The target was a ribosomal protein eL8/eL30/eS12/Gadd45 domain-containing protein from a Clostridiaceae bacterium.

Target sequence: MNRQTRTISKTPMPGADPLAVYRLLGLARRAGRVISGTEAVHKAIRQHQARLVILAEDAAERTIRQVQQAAENSHVPVAVFGDKQQIGHWTGTMNRAVIAVVDTHFALRLQELAGQVAAVRQEA

Starting nanobody, numbered sequentially: QVQLVESGGGSVQAGGSLRLSCAASGSTSSLNRMGWFRQAPGKEREGVAALNLIFGFTYYADSVKGRFTVSLDNAKNTVYLQMNSLKPEDTALYYCAASSFNLIPVSSEKFYDYWGQGTQVTVSA

The predicted pose of the binder on its target:
């Protein structure tokens, strides 16, 4: 990282809308690139299919620890974003604490968008 | 495992500056995020600033925006918190924290796995 601060001092930007993240999740789901549910996600991690794990902000403590352990062992990035209701809605399921994205392009775009939203939403 | 050691705390008069350091050692390649929290006497611990180690995004609490800057020295595995225009309200025990999780809201301490012991910052009127 250079000496110059890569500060993302954010006022809300059109591209930093939480809805943009959810819409991209929906597109990834329709393309068959989303796996949902704790057991299915763990399998995707073990089989080296997962490129990104998304973990709901309201996930239970046990789920957080299990996902952390599995993803860390396999070097899969974990993004904490959204809540179970919204993640379930946009991925075509009822409440979901954890999903995996199995496509590199979707995973990179989702991480970038979610990071921008998180920088704007920081509970400052 | 990861160990975090904070330094740079101290006492200053209002309007002054301090730079906190957090040196990370151990299995640091698994870390994706580092951040700073603070706890004033009688208050809950609160998120102050954070840095995404993969994409370089920085996050700040509203109370410190424009005054505090977080940065990283990759060669030393060290994160800094530059604190300018300090106010008495900034008086607190400051903690460094780190996580293998990538995109965590600043205030969500339950997603941080590793914590330092804290360094005291005192700002006198």

Every structure here, and every gain, loss or lack of change, was computed rather than measured.

Mutating asparagine 102 to alanine in the nanobody's CDR3 was predicted to be advantageous. Asn102 had made a side-chain hydrogen bond to target Gln111 and a main-chain one to Val78, on a target strand. Alanine kept the main-chain bond, while the pose shifted and binder Leu103 lost contact with target Gly115. The amide thus seemed dispensable, although the contacts did not explain the gain. This mutant became the parent.

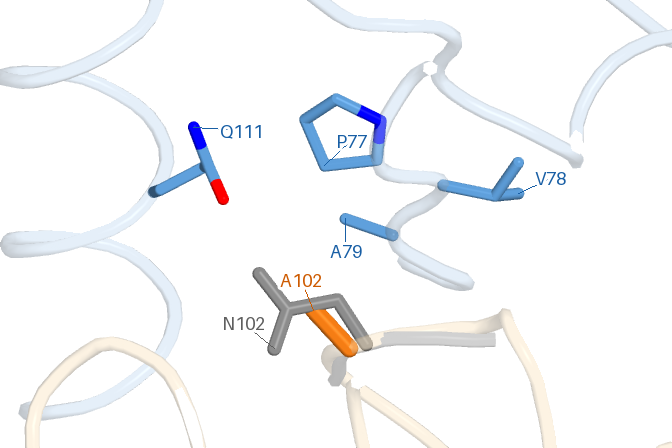
Asparagine 102 to alanine near target Val78 and Gln111, with the old side chain gray, the new one orange and target residues blue. In every panel, a dashed line is a polar contact in that particular model; only those that persist from model to model count as bonds in the text.

Isoleucine 54 to tryptophan in CDR2, together with serine 100 to lysine in CDR3, was predicted to be tolerated. Ile54 had grazed target Pro77 and Gln111, and tryptophan merely brushed Arg3 instead. Lys100 formed a salt bridge with target Glu72, but the pair brought no net benefit and the parent was kept.

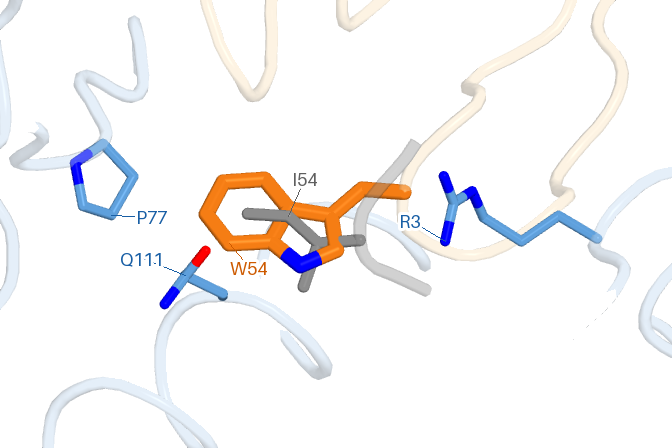
Isoleucine 54 to tryptophan, with target Arg3, Pro77 and Gln111.

The CDR3 mutant combining lysine 110 to arginine and aspartate 113 to lysine was predicted to be strongly advantageous. Lys110 had rested against target Ile64, whereas arginine hydrogen-bonded to the backbone of Glu57 and Ala59 and formed a salt bridge with Glu61. Asp113 had hydrogen-bonded to target Gln68 but placed a negative charge near Glu72, and lysine turned that likely repulsion into a salt bridge. Both mutations plausibly suited this acidic stretch, though neither was tested alone. Both were carried forward.

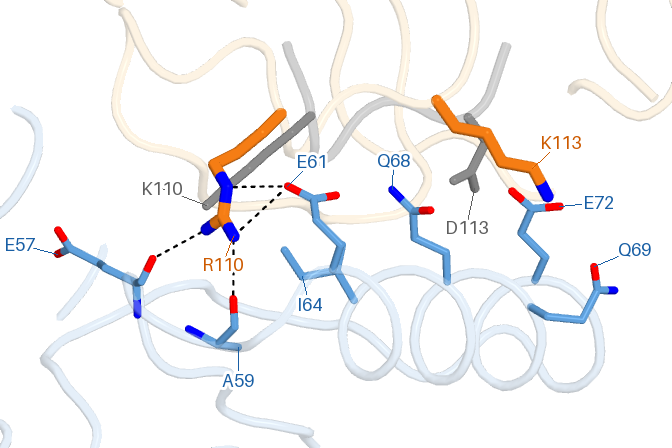
Lysine 110 to arginine and aspartate 113 to lysine, with target Glu57, Ala59, Glu61, Gln68 and Glu72.

For phenylalanine 101 to leucine in CDR3, the predicted effect was severely damaging. The ring had nestled among target Leu55, Ile64, Val67, Gln68, Val78 and Val80, a mostly hydrophobic pocket between a helix and the strands. Leucine reached only Gln68 and Val78, probably leaving the pocket underfilled. New hydrogen bonds from binder Ser99 and Ser100 did not compensate, and the mutant was dropped.

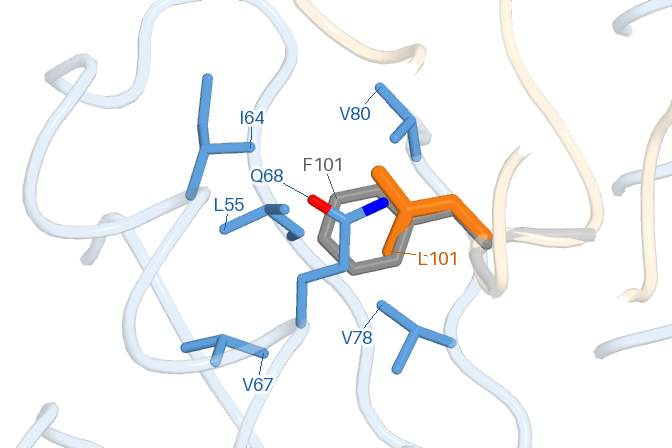
Phenylalanine 101 to leucine among target Leu55, Ile64, Val67, Gln68, Val78 and Val80.

Pairing phenylalanine 101 to valine with phenylalanine 111 to asparagine was predicted to be highly damaging. In the parent, Phe111 of CDR3 lay against target Leu55, Glu57, Ile64 and Val80, sharing a hydrophobic surface with Phe101. With both rings gone, the nanobody could not be placed reliably, so no new contacts could be read. The parent stayed.

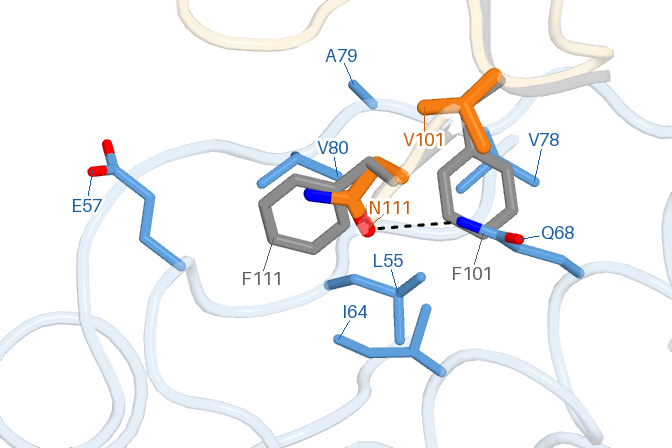
Phenylalanine 101 to valine and phenylalanine 111 to asparagine, with target Leu55, Ile64, Val78 and Val80.

On its own, phenylalanine 101 to valine was predicted to be damaging. Valine touched target Gln68, Val78 and Ala79 but gave up Leu55, Ile64, Val67 and Val80, again suggesting a poorly filled pocket. The contacts did not show why it cost less than leucine. It was discarded, though the milder loss implied that replacing Phe111 had added to the double mutant's damage.

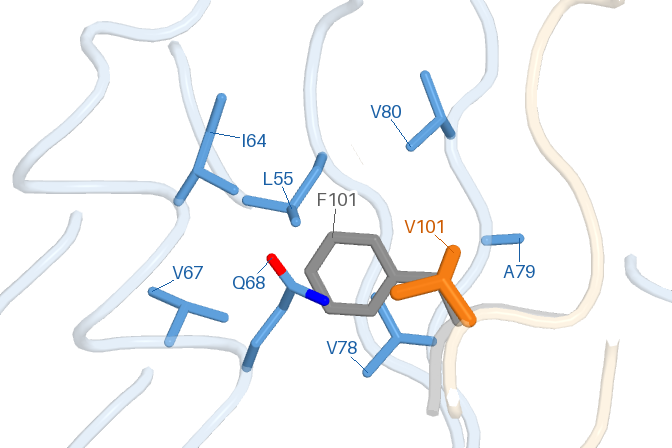
Phenylalanine 101 to valine, with target Leu55, Ile64, Gln68, Val78 and Ala79.

In CDR2, isoleucine 54 to phenylalanine was predicted to be advantageous. Where isoleucine had only skimmed target Gln111, the ring settled against it. The pose shifted, bringing binder Phe55 onto target Gly115, while binder Phe57 and Tyr59 left target Gln116 and Ala119. Since tryptophan had brought no gain in the earlier double mutant, the particular fit may have mattered more than aromaticity. Phe54 joined the parent.

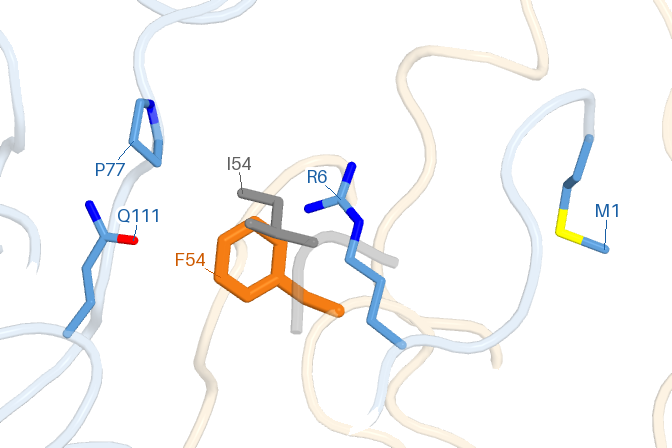
Isoleucine 54 to phenylalanine, with target Met1, Arg6, Pro77 and Gln111.

Changing proline 105 to arginine in CDR3 was predicted to be damaging. Proline had sat against target Glu57 and Val80. Arginine gained a salt bridge to Glu57 and reached Glu123, but left Val80. In the shifted pose, binder Leu103 lost its main-chain hydrogen bonds to target Val78 and Val80, although Ala102 picked one up with Val80. Proline may have held the loop in shape for strand pairing, and it was retained.

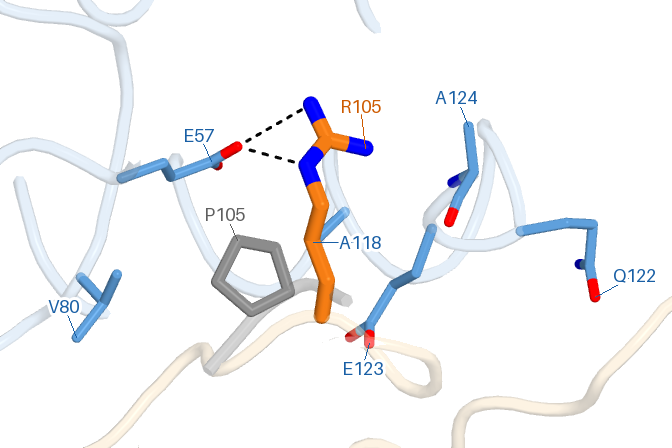
Proline 105 to arginine, with target Glu57, Val80 and Glu123.

Phenylalanine 101 to leucine, now on the parent carrying Phe54, was predicted to be severely damaging again. Leucine held target Leu55 and Val80 this time, as well as Gln68 and Val78, but still missed Ile64 and Val67 on the helix. The pose moved, and binder Phe111 lost target Leu55. The ring was apparently needed to span the pocket, and the parent stood.

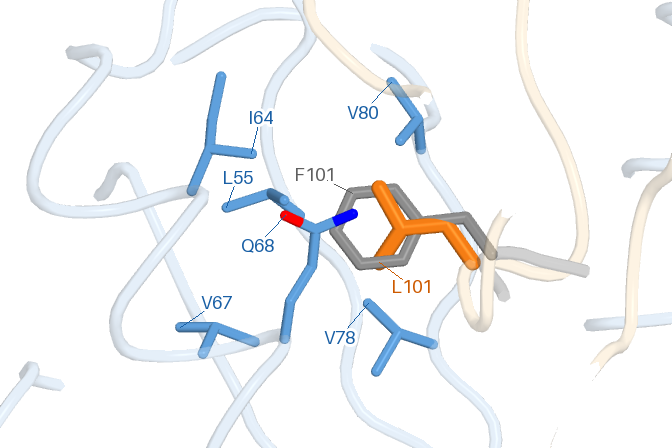
Phenylalanine 101 to leucine in the Phe54 background, with target Leu55, Ile64, Val67 and Val80.

The prediction for isoleucine 104 to valine in CDR3 was that it would be tolerated. Either side chain made only glancing contact with target Val80, so trimming a carbon presumably removed little. The parent kept isoleucine.

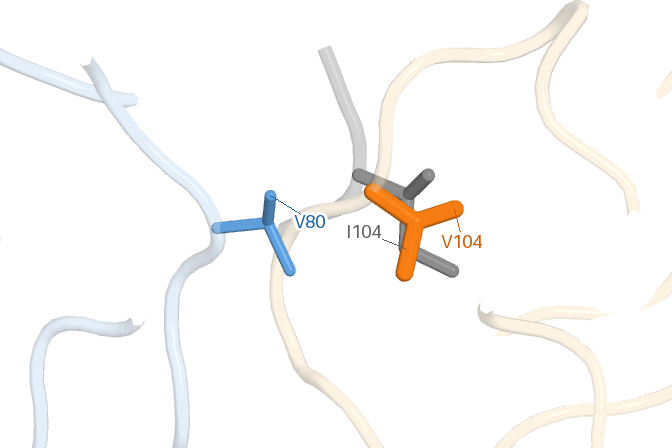
Isoleucine 104 to valine beside target Val80.

A mutant with glycine 56 to aspartate in CDR2 and leucine 103 to glycine in CDR3 was predicted to be strongly damaging. Gly56 had no stable partner, and aspartate only grazed target Lys10. Leu103 had covered target Ala79, Ala114 and Ala118 while its backbone paired with Val78 and Val80, and glycine kept just faint contact with Val80 and Ala118. Lost hydrophobic cover and a floppier loop were the likelier cause, though Asp56 could not be cleared. Neither mutation was kept.

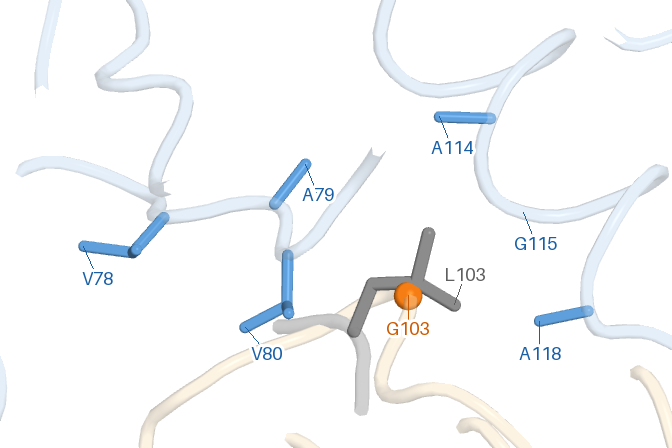
Leucine 103 to glycine, with target Val78, Ala79, Val80, Ala114 and Ala118.

Threonine 58 to serine in CDR2 was predicted to be tolerated. Both residues sat at the fringe, scarcely reaching target Gln122, so the methyl group seemed to matter little. The parent was unchanged.

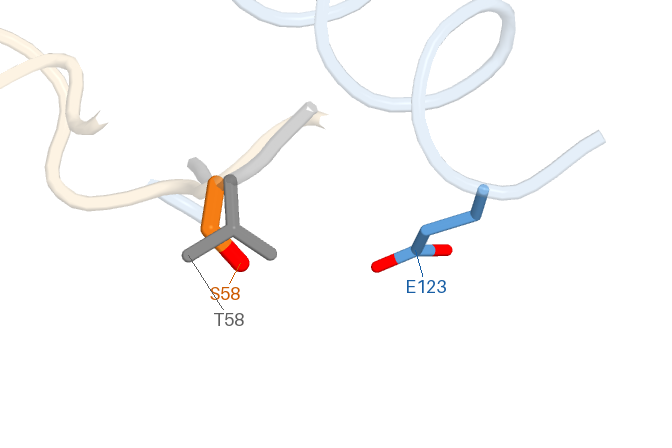
Threonine 58 to serine, with target Glu123.

At the end of CDR3, tyrosine 114 to lysine was predicted to be very damaging. Tyrosine had both leaned on target Glu72 and hydrogen-bonded to it, whereas lysine found no lasting partner. With binder Lys113 already paired to that glutamate, another positive charge was apparently no substitute for a well-placed ring and hydroxyl. Tyr114 remained.

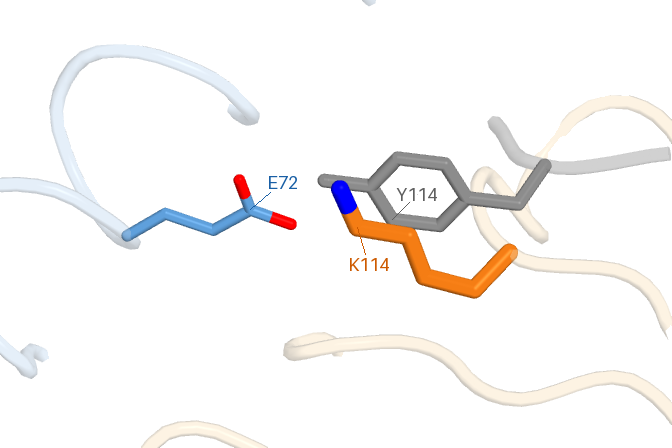
Tyrosine 114 to lysine near target Glu72.

Mutating valine 106 to proline in CDR3 was predicted to be advantageous. Valine had hardly reached target Gln122, while proline rested against it. The closer fit, perhaps helped by a stiffer backbone beside binder Pro105, could explain the gain. This became the new parent.

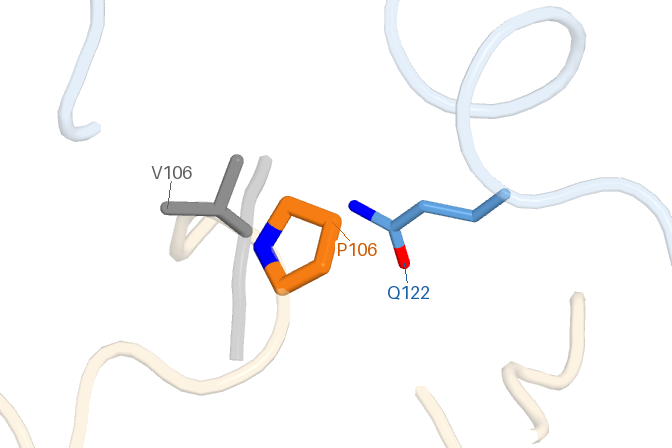
Valine 106 to proline beside target Gln122.

With tyrosine 112 to glutamate in CDR3, the change was predicted to be tolerated. Tyrosine had brushed target Gln68, and glutamate touched Arg65 and Gln68 just as lightly. Hydrogen bonds gained by binder Thr28 and Ser30 may have offset those lost by Ser100 and Lys113. The mutation was not carried forward.

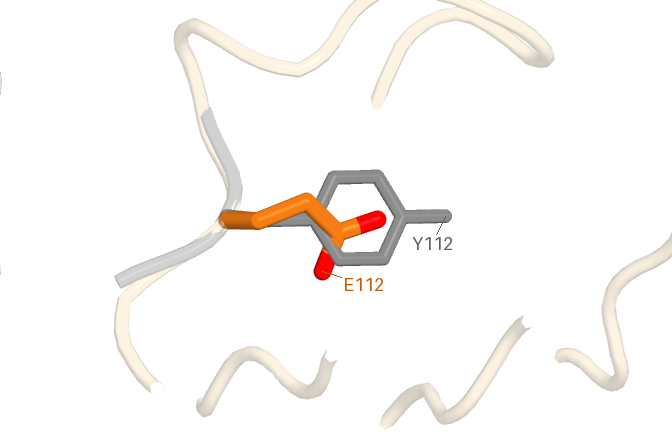
Tyrosine 112 to glutamate, with no target residue near enough to draw.

Phenylalanine 111 to glycine in CDR3 was predicted to be severely damaging. It removed the ring that had covered target Leu55, Glu57, Ile64 and Val80, and no trustworthy arrangement of the complex emerged. As a single mutation, it pointed to Phe111 as an anchor in its own right, and the parent was kept.

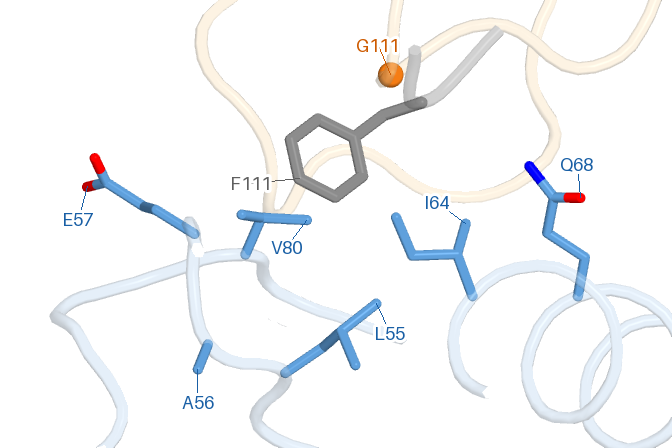
Phenylalanine 111 to glycine, laid onto the parent's pose, with target Leu55, Glu57, Ile64 and Val80.

The best design carried Phe54, Ala102, Pro106, Arg110 and Lys113. Together these were predicted to be strongly advantageous over the start, and the interface was modelled with confidence.

Final sequence: QVQLVESGGGSVQAGGSLRLSCAASGSTSSLNRMGWFRQAPGKEREGVAALNLFFGFTYYADSVKGRFTVSLDNAKNTVYLQMNSLKPEDTALYYCAASSFALIPPSSERFYKYWGQGTQVTVSA

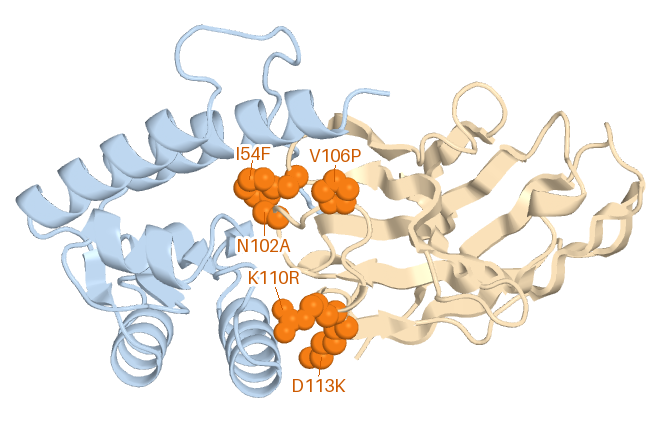
The final complex, with the target pale blue, the nanobody pale orange and the side chains that differ from the start as orange spheres.

Against this target, the predictions favored a CDR3 with phenylalanines at 101 and 111 filling the hydrophobic patch around target Leu55, Ile64 and Val80. Beside them, binder Ala102 and Leu103 paired with the target strand at Val78 to Val80, the leucine covering nearby alanines, and prolines were preferred at 105 and 106. Target Glu61 and Glu72 were best met by binder Arg110 and Lys113, introduced together, along with Tyr114. In CDR2, phenylalanine at 54 suited the surface at target Gln111, while the peripheral binder positions 58, 104 and 112 accepted the substitutions tried without gain. The predictions argued against shrinking either aromatic anchor, probably against stripping Leu103 of its side chain, and against trading Pro105 or Tyr114 for a positive charge, even with a target glutamate close by.